# Binding the cupin fold protein WbuC with a helical minibinder

The target is a cupin fold metalloprotein WbuC N-terminal domain-containing protein from Enterobacterales.

Target sequence: MLIFDDNFKKELYEKAEKSVRRRAHHNIHRNILEPVQRLAIALLKGTYIPPHKHTLEKQWEFFHIIEGDLKFVTFSDSGQITQSLSIGKSGNIFAIQIPPNIIHSLLCLSERAMIFEWKEGPFNLEQAKCFLPWTIPEGDPRVPEIVKMLELAKPGDYINKLN

Starting minibinder, 83 residues: SSSEQPLKEFLRVLIKYAKKTLSEEELKELEEQLDEAKKEKKGSSLAEFFLYLFEEFSDPDNEDISDSVKEYFVDSFTELFFT

Here is the predicted structure of the unmutated complex.
Amino acid sequence: MLIFDDNFKKELYEKAEKSVRRRAHHNIHRNILEPVQRLAIALLKGTYIPPHKHTLEKQWEFFHIIEGDLKFVTFSDSGQITQSLSIGKSGNIFAIQIPPNIIHSLLCLSERAMIFEWKEGPFNLEQAKCFLPWTIPEGDPRVPEIVKMLELAKPGDYINKLN
Amino acid sequence: SSSEQPLKEFLRVLIKYAKKTLSEEELKELEEQLDEAKKEKKGSSLAEFFLYLFEEFSDPDNEDISDSVKEYFVDSFTELFFT
């Protein structure tokens, strides 16, 4: 039996605070070959998750917010924003299920946020995450500007015209 | 994007953030282990090479890799591939 409590949250946030990425994961699954993969994710404001998609056939992905406020953004193949959803207390959405091949990203709008994530396994490296040609990579010096743009982004906007 | 893009991005970010996270000694250790793995798995598919890396770095009994470098690798893998 696994119990997730305030101490678990504290430890995961501390790990996120120490991370250059300003986020941290905790794998609940015992190995990457399990049929259902489960994670807790702590996110801090300023973290950058590059827009990506999952191409494994029938791989669903499910997010459930534990606390904080996130922005969920979807994109067309050309990098146009197609959806912009507020998750958490700043909106009325507390969970999202994503089918395969939806280009998406998450942003942390509050100082910190935590989610649980479930996804269909087993893990397939080549199909787990696919980046688009217009995606600014993690660690790029432009990232702080891109994060600010995504925080303000609306359907119809383009994420970046500097590709 | 190609099927190789996730592994290339993983290795790029792994090294880039290692310079900010690991000591000089730990960074050398990481780079040496990656170079040895490239030699050991020459000719393998990307999936086979990556699973080899994951097994090496996630094995608590592997005494050739320090615990801090193992933790850094597994965290980097999780952060990139599990969103």
């Amino acid at each position: 039996m696994l119990i997730f409590d305030d101490n678990f949250k504290k430890e995961l946030y501390e790990k996120a605070e120490k991370s250059v990425r300003r986020r941290a994961h905790h794998n609940i699954h015992r190995n990457i070959l399990e049929p259902v993969q489960r994670l807790a994710i702590a996110l801090l404001k300023g973290t950058y998750i590059p827009p990506h998609k999952h191409t494994l056939e029938k791989q669903w992905e499910f997010f459930h917010i534990i606390e904080g406020d996130l922005k969920f953004v979807t994109f067309s193949d050309s990098g146009q924003i197609t959806q912009s959803l507020s998750i958490g207390k700043s909106g009325n959405i507390f969970a999202i299920q994503i089918p395969p091949n939806i280009i998406h990203s998450l942003l942390c709008l509050s100082e910190r946020a935590m989610i649980f994530e479930w996804k269909e396994g087993p893990f397939n490296l080549e199909q787990a995450k696919c980046f688009l040609p217009w995606t600014i990579p993690e660690g790029d010096p432009r990232v702080p500007e891109i994060v600010k743009m995504l925080e303000l982004a609306k359907p119809g906007d383009y994420i970046n015209k500097l590709n | 994007s190609s099927s190789e893009q996730p592994l290339k991005e993983f290795l790029r970010v792994l090294i880039k953030y290692a310079k900010k996270t690991l000591s000089e000694e730990e960074l050398k250790e990481l780079e040496e282990q990656l170079d040895e793995a490239k030699k050991e798995k020459k000719g393998s598919s990307l999936a086979e090479f990556f699973l080899y890396l994951f097994e090496e770095f996630s094995d608590p009994d592997n005494e050739d890799i320090s615990d801090s470098v193992k933790e850094y690798f597994v965290d980097s893998f999780t952060e990139l591939f599990f969103t």

The site consists of target strands bearing Arg23, His25, Asn27, Gln37 and Leu39, several flanking loops, and a helix bearing Lys15. Binder helix 4 and its short tail lie against the strands, while helices 1 and 3 meet the loops. All structures and binding outcomes here are computational estimates, and none has been measured.

Each variant is made from the incumbent, the best design so far, and its mutations are carried forward only if it ranks higher.

## Helix 4, the tail and the start of helix 1

The first variant changes Gln5 to Asp in helix 1 and Phe77 to Asp in helix 4. Gln5 grazes target Phe131, and Phe77 rests against target Phe123. The pair is predicted to be severely damaging, and no reliable binding mode emerges. Placing a carboxylate beside an aromatic surface is a plausible cause, although the two mutations are not separated here.

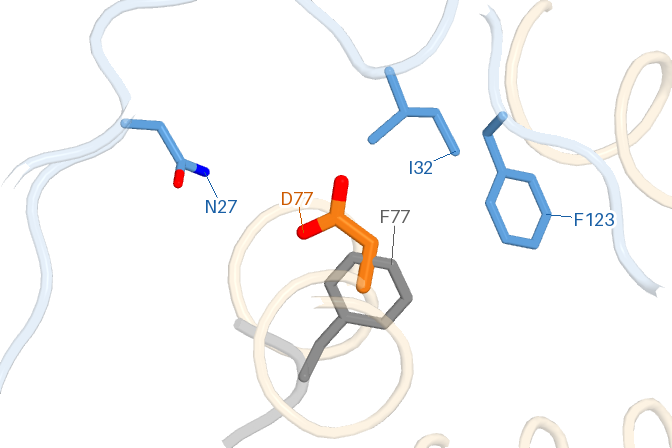
Phe77 to Asp, with the old side chain gray, the new one orange, and target Asn27, Ile32 and Phe123 blue. The close-ups each come from a single predicted structure, whose polar contacts are dashed; the text counts only contacts that most of the models share.

Thr78 to Phe replaces a helix 4 residue that touches target His25 and hydrogen bonds to target Asn27. Predicted binding is essentially unchanged. The ring meets both residues and reaches target Ile32, so added packing may offset the lost bond.

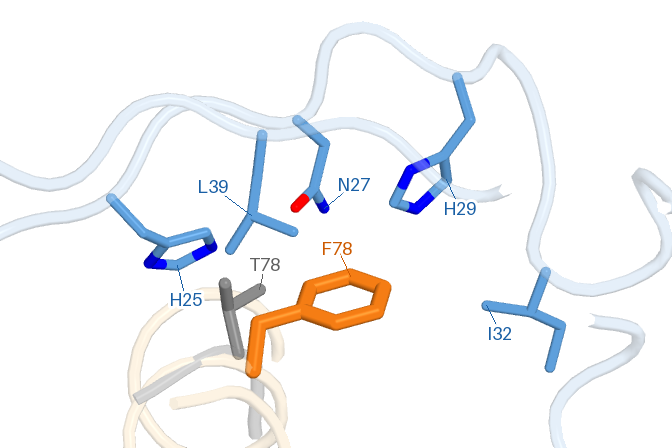
Thr78 to Phe beside target His25, Asn27 and Ile32.

Glu9 to Asp shortens a helix 1 contact with target Phe131. It comes with Phe82 to Leu in the tail, where the ring sits among target His29, Ile32, Gln37, Leu39 and Phe123. The combination is predicted to be tolerated. Asp9 hardly reaches its partner, and Leu82 keeps only Ile32 and Phe123, but a new bond from its backbone to target Lys119 may compensate.

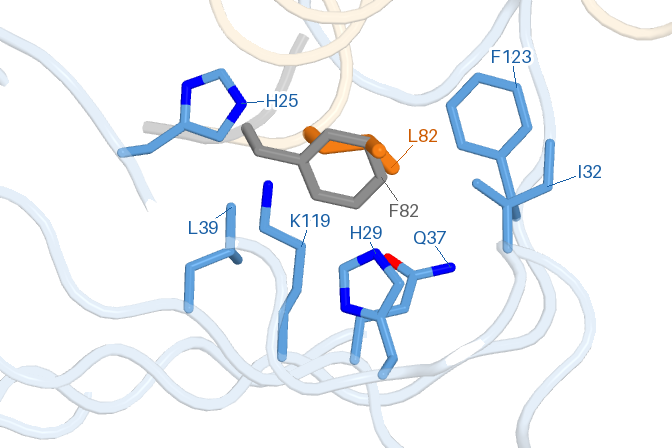
Phe82 to Leu among target His29, Ile32, Gln37, Leu39, Lys119 and Phe123.

Gln5 to Ala trims the side chain that brushes target Phe131. The mutation is computed to be neutral, and Ala5 has no lasting target contact. The glutamine appears dispensable, which casts suspicion on Asp77 in the first variant without clearing Asp5.

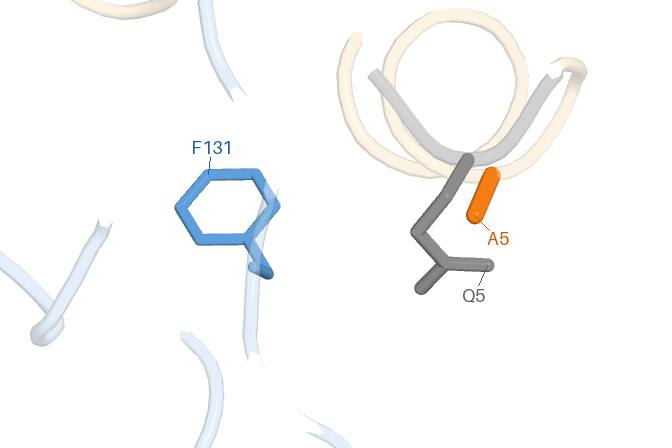
Gln5 to Ala near target Phe131.

## Around target Lys15, Val20 and Arg21

Tyr17 to Arg alters a helix 1 residue that lies against target Val20, Arg21 and Gly139 and hydrogen bonds to the Gly139 backbone. Predicted binding is reduced, and the binder cannot be placed with confidence. Arginine probably fits poorly because it gives up the ring and brings positive charge near target Arg21.

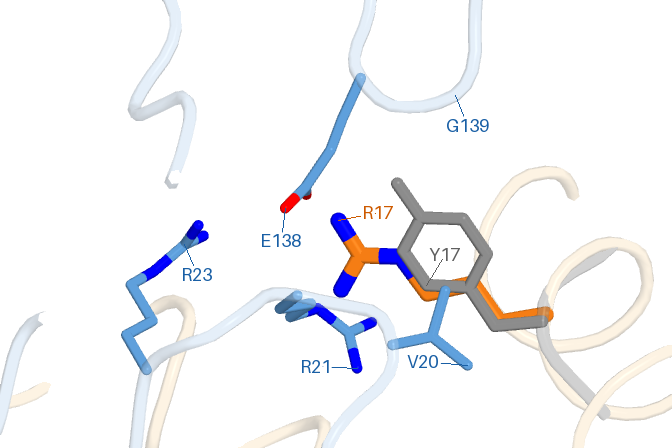
Tyr17 to Arg, laid onto the earlier design's pose, with target Val20, Arg21 and Gly139.

Asp75 to Tyr replaces the helix 4 carboxylate that forms a salt bridge with target Lys15. This is computed to be unfavorable. The modelled pose is uncertain, but a neutral ring cannot supply that charge pairing, which may explain the loss.

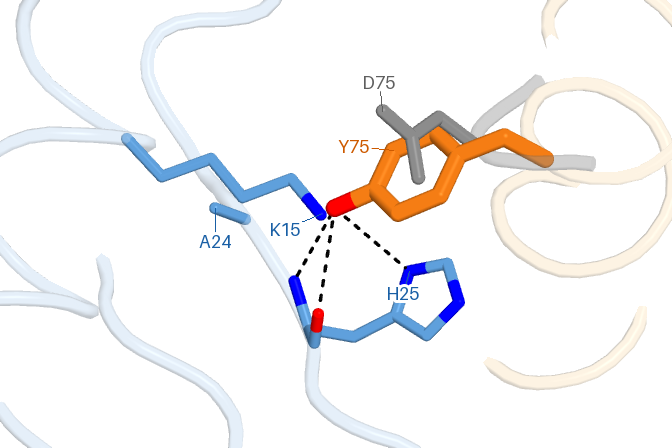
Asp75 to Tyr beside target Lys15, Ala24 and His25.

Thr78 to Gly and Glu79 to Phe change neighbors in helix 4. Thr78 contacts target His25 and Asn27, while Glu79 touches target Arg21, pairs with target Arg23 and hydrogen bonds to His25. Together they are predicted to be tolerated. Gly78 only skims His25, and Phe79 lies against both arginines. New bonds from the binder backbone to target His104, Lys119 and Lys129 suggest that an adjustment of the chain's end makes up for the lost side-chain bonds.

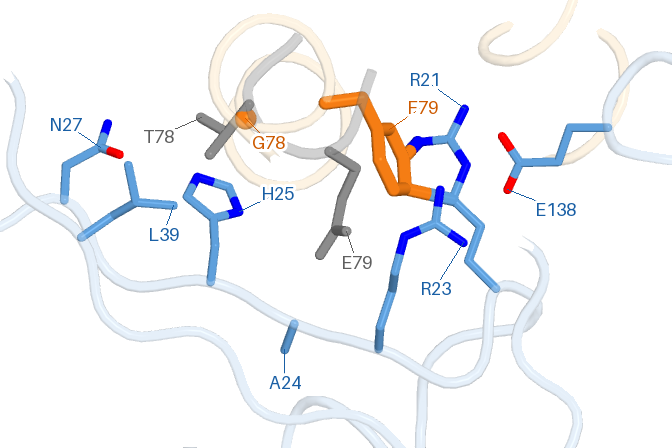
Thr78 to Gly and Glu79 to Phe with target Arg21, Arg23, His25 and Asn27.

## Helices 3 and 4

Phe54 to Leu changes the helix 3 contact with target Ile32, while Asp75 to Trp removes the partner of target Lys15. Predicted binding is sharply reduced, with no dependable model of the complex. The result fits a need for an acid, or for less bulk, at position 75, though Leu54 may contribute.

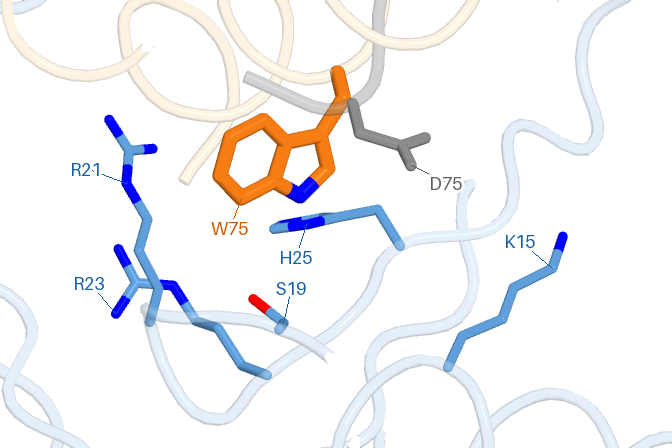
Asp75 to Trp near target Lys15, Ser19, Arg21, Arg23 and His25.

Phe54 to Ile revisits the contact with target Ile32, together with Phe81 to Tyr in helix 4, whose ring meets target Phe123, Leu125 and Ala128. The variant is computed to be about as favorable as the incumbent. Ile54 loses steady contact, but Tyr81 reaches target Ile32, Phe123, Gln127 and Ala128, and its backbone bonds to target Lys119. Either Phe54 contributes little or these contacts cover its loss.

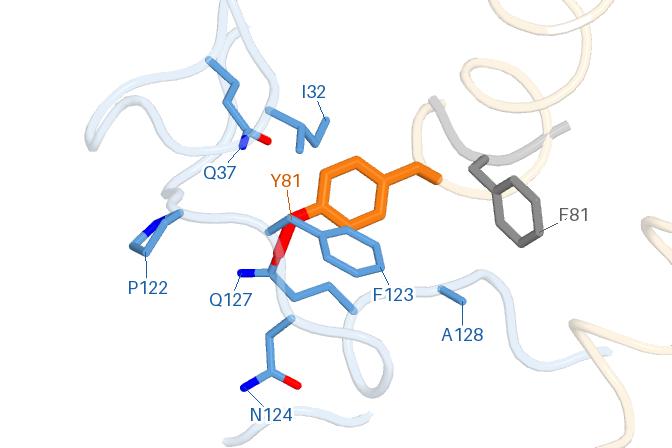
Phe81 to Tyr among target Ile32, Phe123, Gln127 and Ala128.

## Helix 1 and the tail

Tyr17 to Val puts a short, branched side chain where the ring meets target Val20, Arg21 and Gly139. It is predicted to be damaging and leaves the pose unresolved. Since both arginine and valine fall short, neither length nor hydrophobicity alone seems to replace tyrosine.

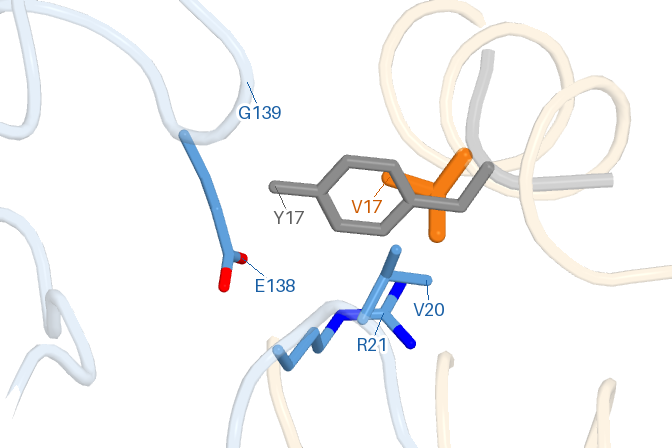
Tyr17 to Val beside target Val20, Arg21, Glu138 and Gly139.

Arg12 to Asn shortens a helix 1 residue that hydrogen bonds to the backbone of target Glu138. Predicted binding is about unchanged, so the starting design remains the incumbent. Asn12 makes no persistent contact, but binder Tyr17 now bonds to that backbone and binder Glu71 pairs with target Lys15, perhaps balancing the loss.

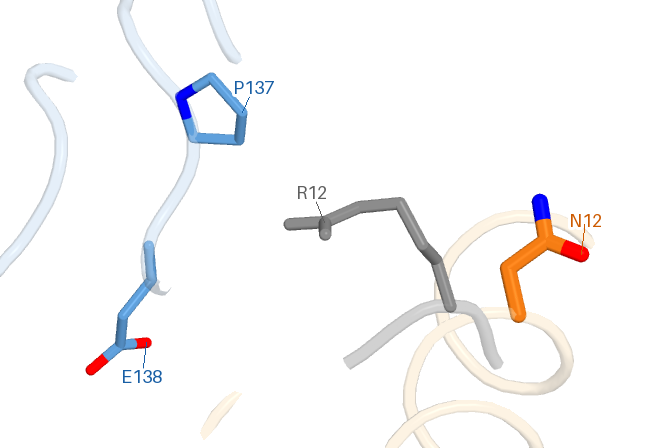
Arg12 to Asn near target Pro137 and Glu138.

Phe82 to Tyr adds a hydroxyl to the tail ring that sits among target His29, Ile32, Gln37, Leu39 and Phe123. The mutation is predicted to be advantageous, and this variant becomes the incumbent. Tyr82 hydrogen bonds to target His29 and Gln37, touches target Leu39 and Lys119, and bonds through its backbone to target Lys129. This partly polar pocket probably rewards a hydrogen-bonding tip, which phenylalanine and leucine lack.

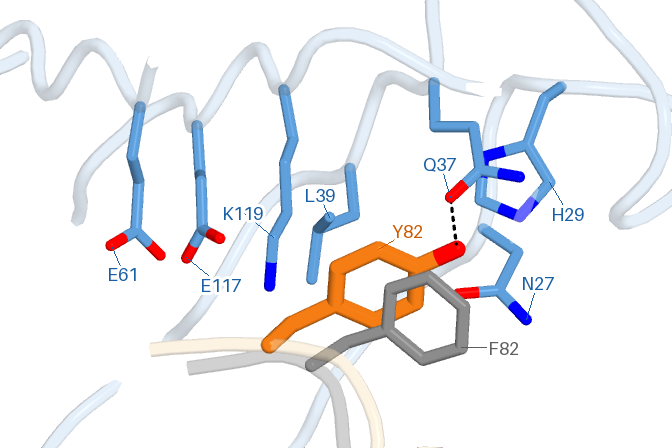
Phe82 to Tyr among target His29, Gln37, Leu39 and Lys119.

With Tyr82 in place, Arg12 to Ile and Tyr17 to Phe remove the groups that bond to the backbones of target Glu138 and Gly139, respectively. The pair is computed to be unfavorable. Ile12 has no stable contact, while Phe17 keeps the ring's packing against target Val20, Arg21, Glu138 and Gly139. Losing both bonds may loosen helix 1 from this loop, but neither mutation can be blamed alone.

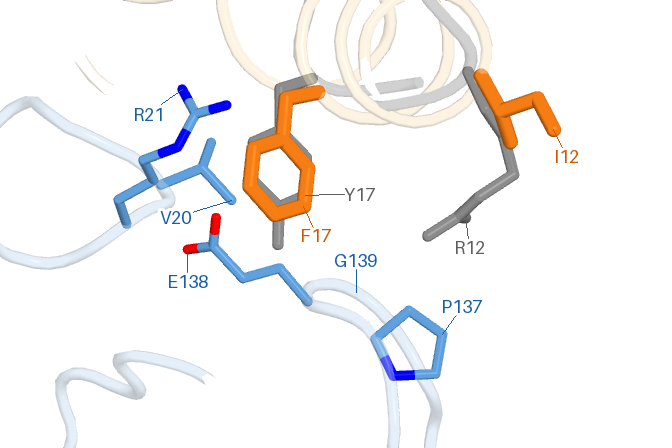
Arg12 to Ile and Tyr17 to Phe with target Val20, Arg21, Glu138 and Gly139.

## The target loops from Leu125 to Gly139

Pro6 to Val changes an early helix 1 residue that touches target Phe131. Predicted binding is improved, and Val6 joins Tyr82 in the incumbent. Valine contacts both Lys129 and Phe131 of the target, while binder Ser3 gains a hydrogen bond to target Glu126 and binder Phe50 meets target Leu125. Removing proline's backbone constraint may let the helix settle better against the loop.

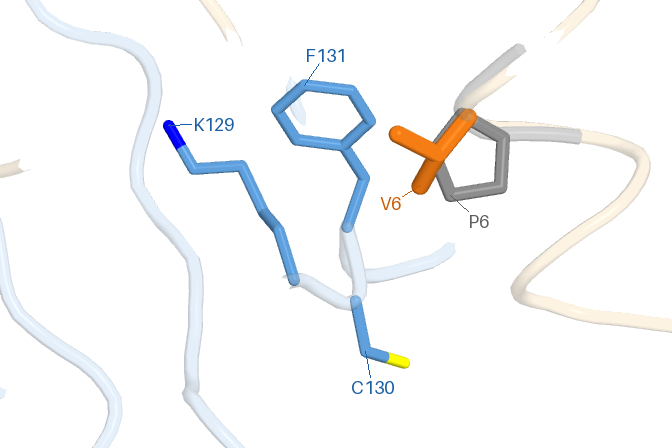
Pro6 to Val beside target Lys129, Cys130 and Phe131.

Further along helix 1, Lys16 to Ile replaces a side chain resting on target Gly139. It is predicted to be tolerated and is not carried forward. Ile16 has no steady partner, suggesting that the lysine's contact adds little.

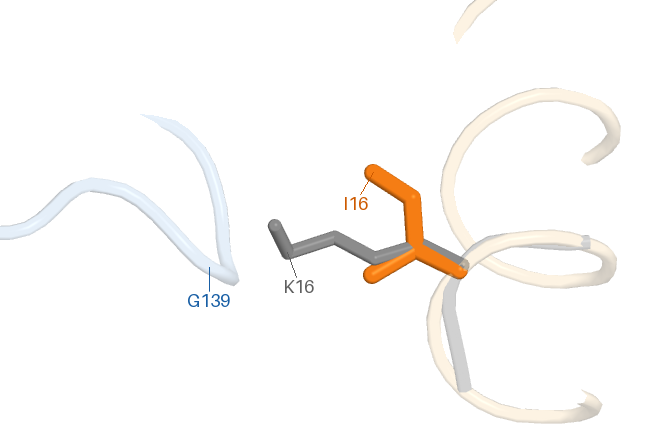
Lys16 to Ile near target Gly139.

Arg12 to Phe puts a ring in place of the hydrogen bond donor to the target Glu138 backbone. This is computed to be strongly unfavorable. Phe12 makes no lasting target contact, but neither does the tolerated Asn12 in an earlier background, so contacts do not explain the difference. The position may prefer a polar residue.

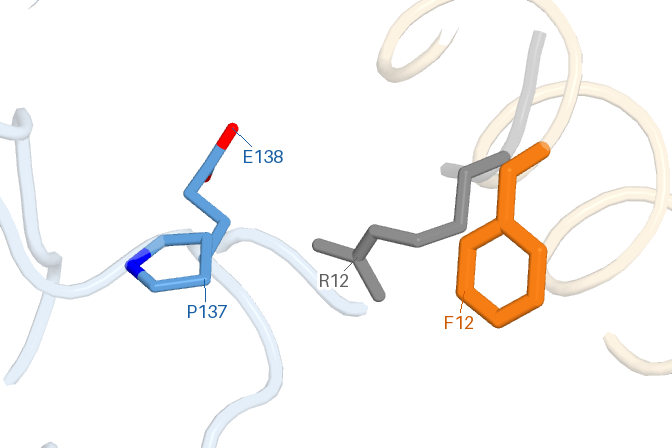
Arg12 to Phe near target Pro137 and Glu138.

Phe50 to Ile alters the helix 3 contact with target Leu125. It comes with Leu80 to Phe in helix 4, where leucine touches target Phe131 and bonds through its backbone to target Lys129. The pair is predicted to be advantageous, and both mutations are kept. Each new residue retains its predecessor's partners. Binder Val6, Val13 and Ala47 gain contacts with target Cys130, Glu138 and Glu126, respectively, although binder Glu79 loses its salt bridge to target Arg23. Aromatic packing at position 80 or a closer fit at position 50 could be responsible, and the two effects cannot be separated.

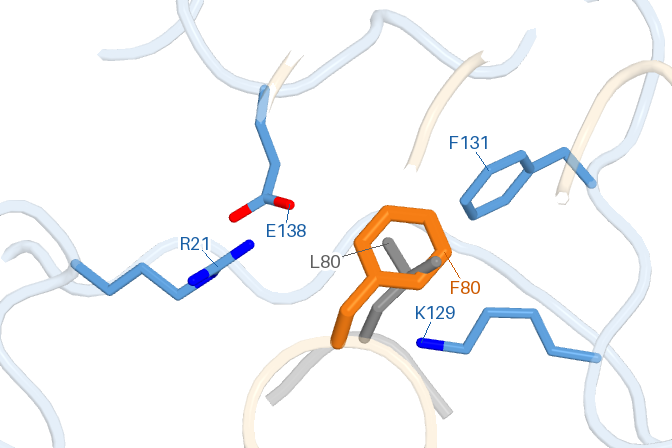
Leu80 to Phe among target Arg21, Lys129, Phe131 and Glu138.

## The whole interface

The best design carries Pro6 to Val, Phe50 to Ile, Leu80 to Phe and Phe82 to Tyr. Its predicted binding is greatly improved over the start, and its interface is modelled with confidence.

Its sequence: SSSEQVLKEFLRVLIKYAKKTLSEEELKELEEQLDEAKKEKKGSSLAEFILYLFEEFSDPDNEDISDSVKEYFVDSFTEFFYT

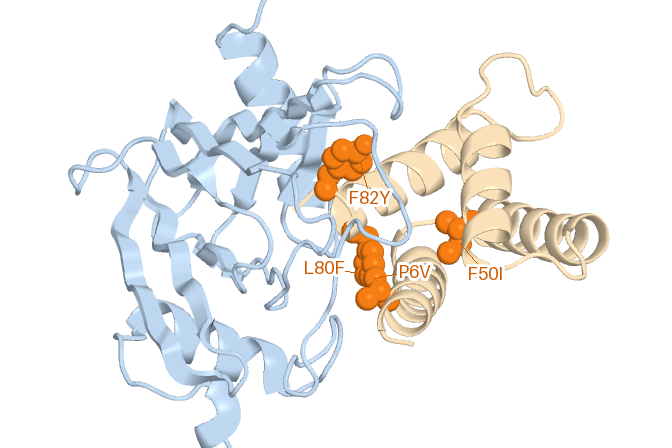
The whole final complex, with the target pale blue, the binder pale orange, and side chains that differ from the start as orange spheres.

The predictions favor a binder that combines nonpolar packing with a few well-placed polar groups. Tyrosine is preferred at binder position 82, where it bonds to target His29 and Gln37, and at position 17, against target Val20 and Arg21. Along the target loop from Phe123 to Phe131, they favor binder Val6, the pairing of Ile50 with Phe80, and probably the retention of Phe77. They also favor keeping Asp75 opposite target Lys15, and a polar residue, Arg or Asn, at position 12.

Binder positions 5, 16 and 78 accept Ala, Ile and Phe, respectively, with little predicted effect. The choices to avoid are Phe at 12, Arg or Val at 17, and large aromatics at 75. Asp at 77 and the combination of Ile12 with Phe17 also look unfavorable, though that evidence comes only from double mutations.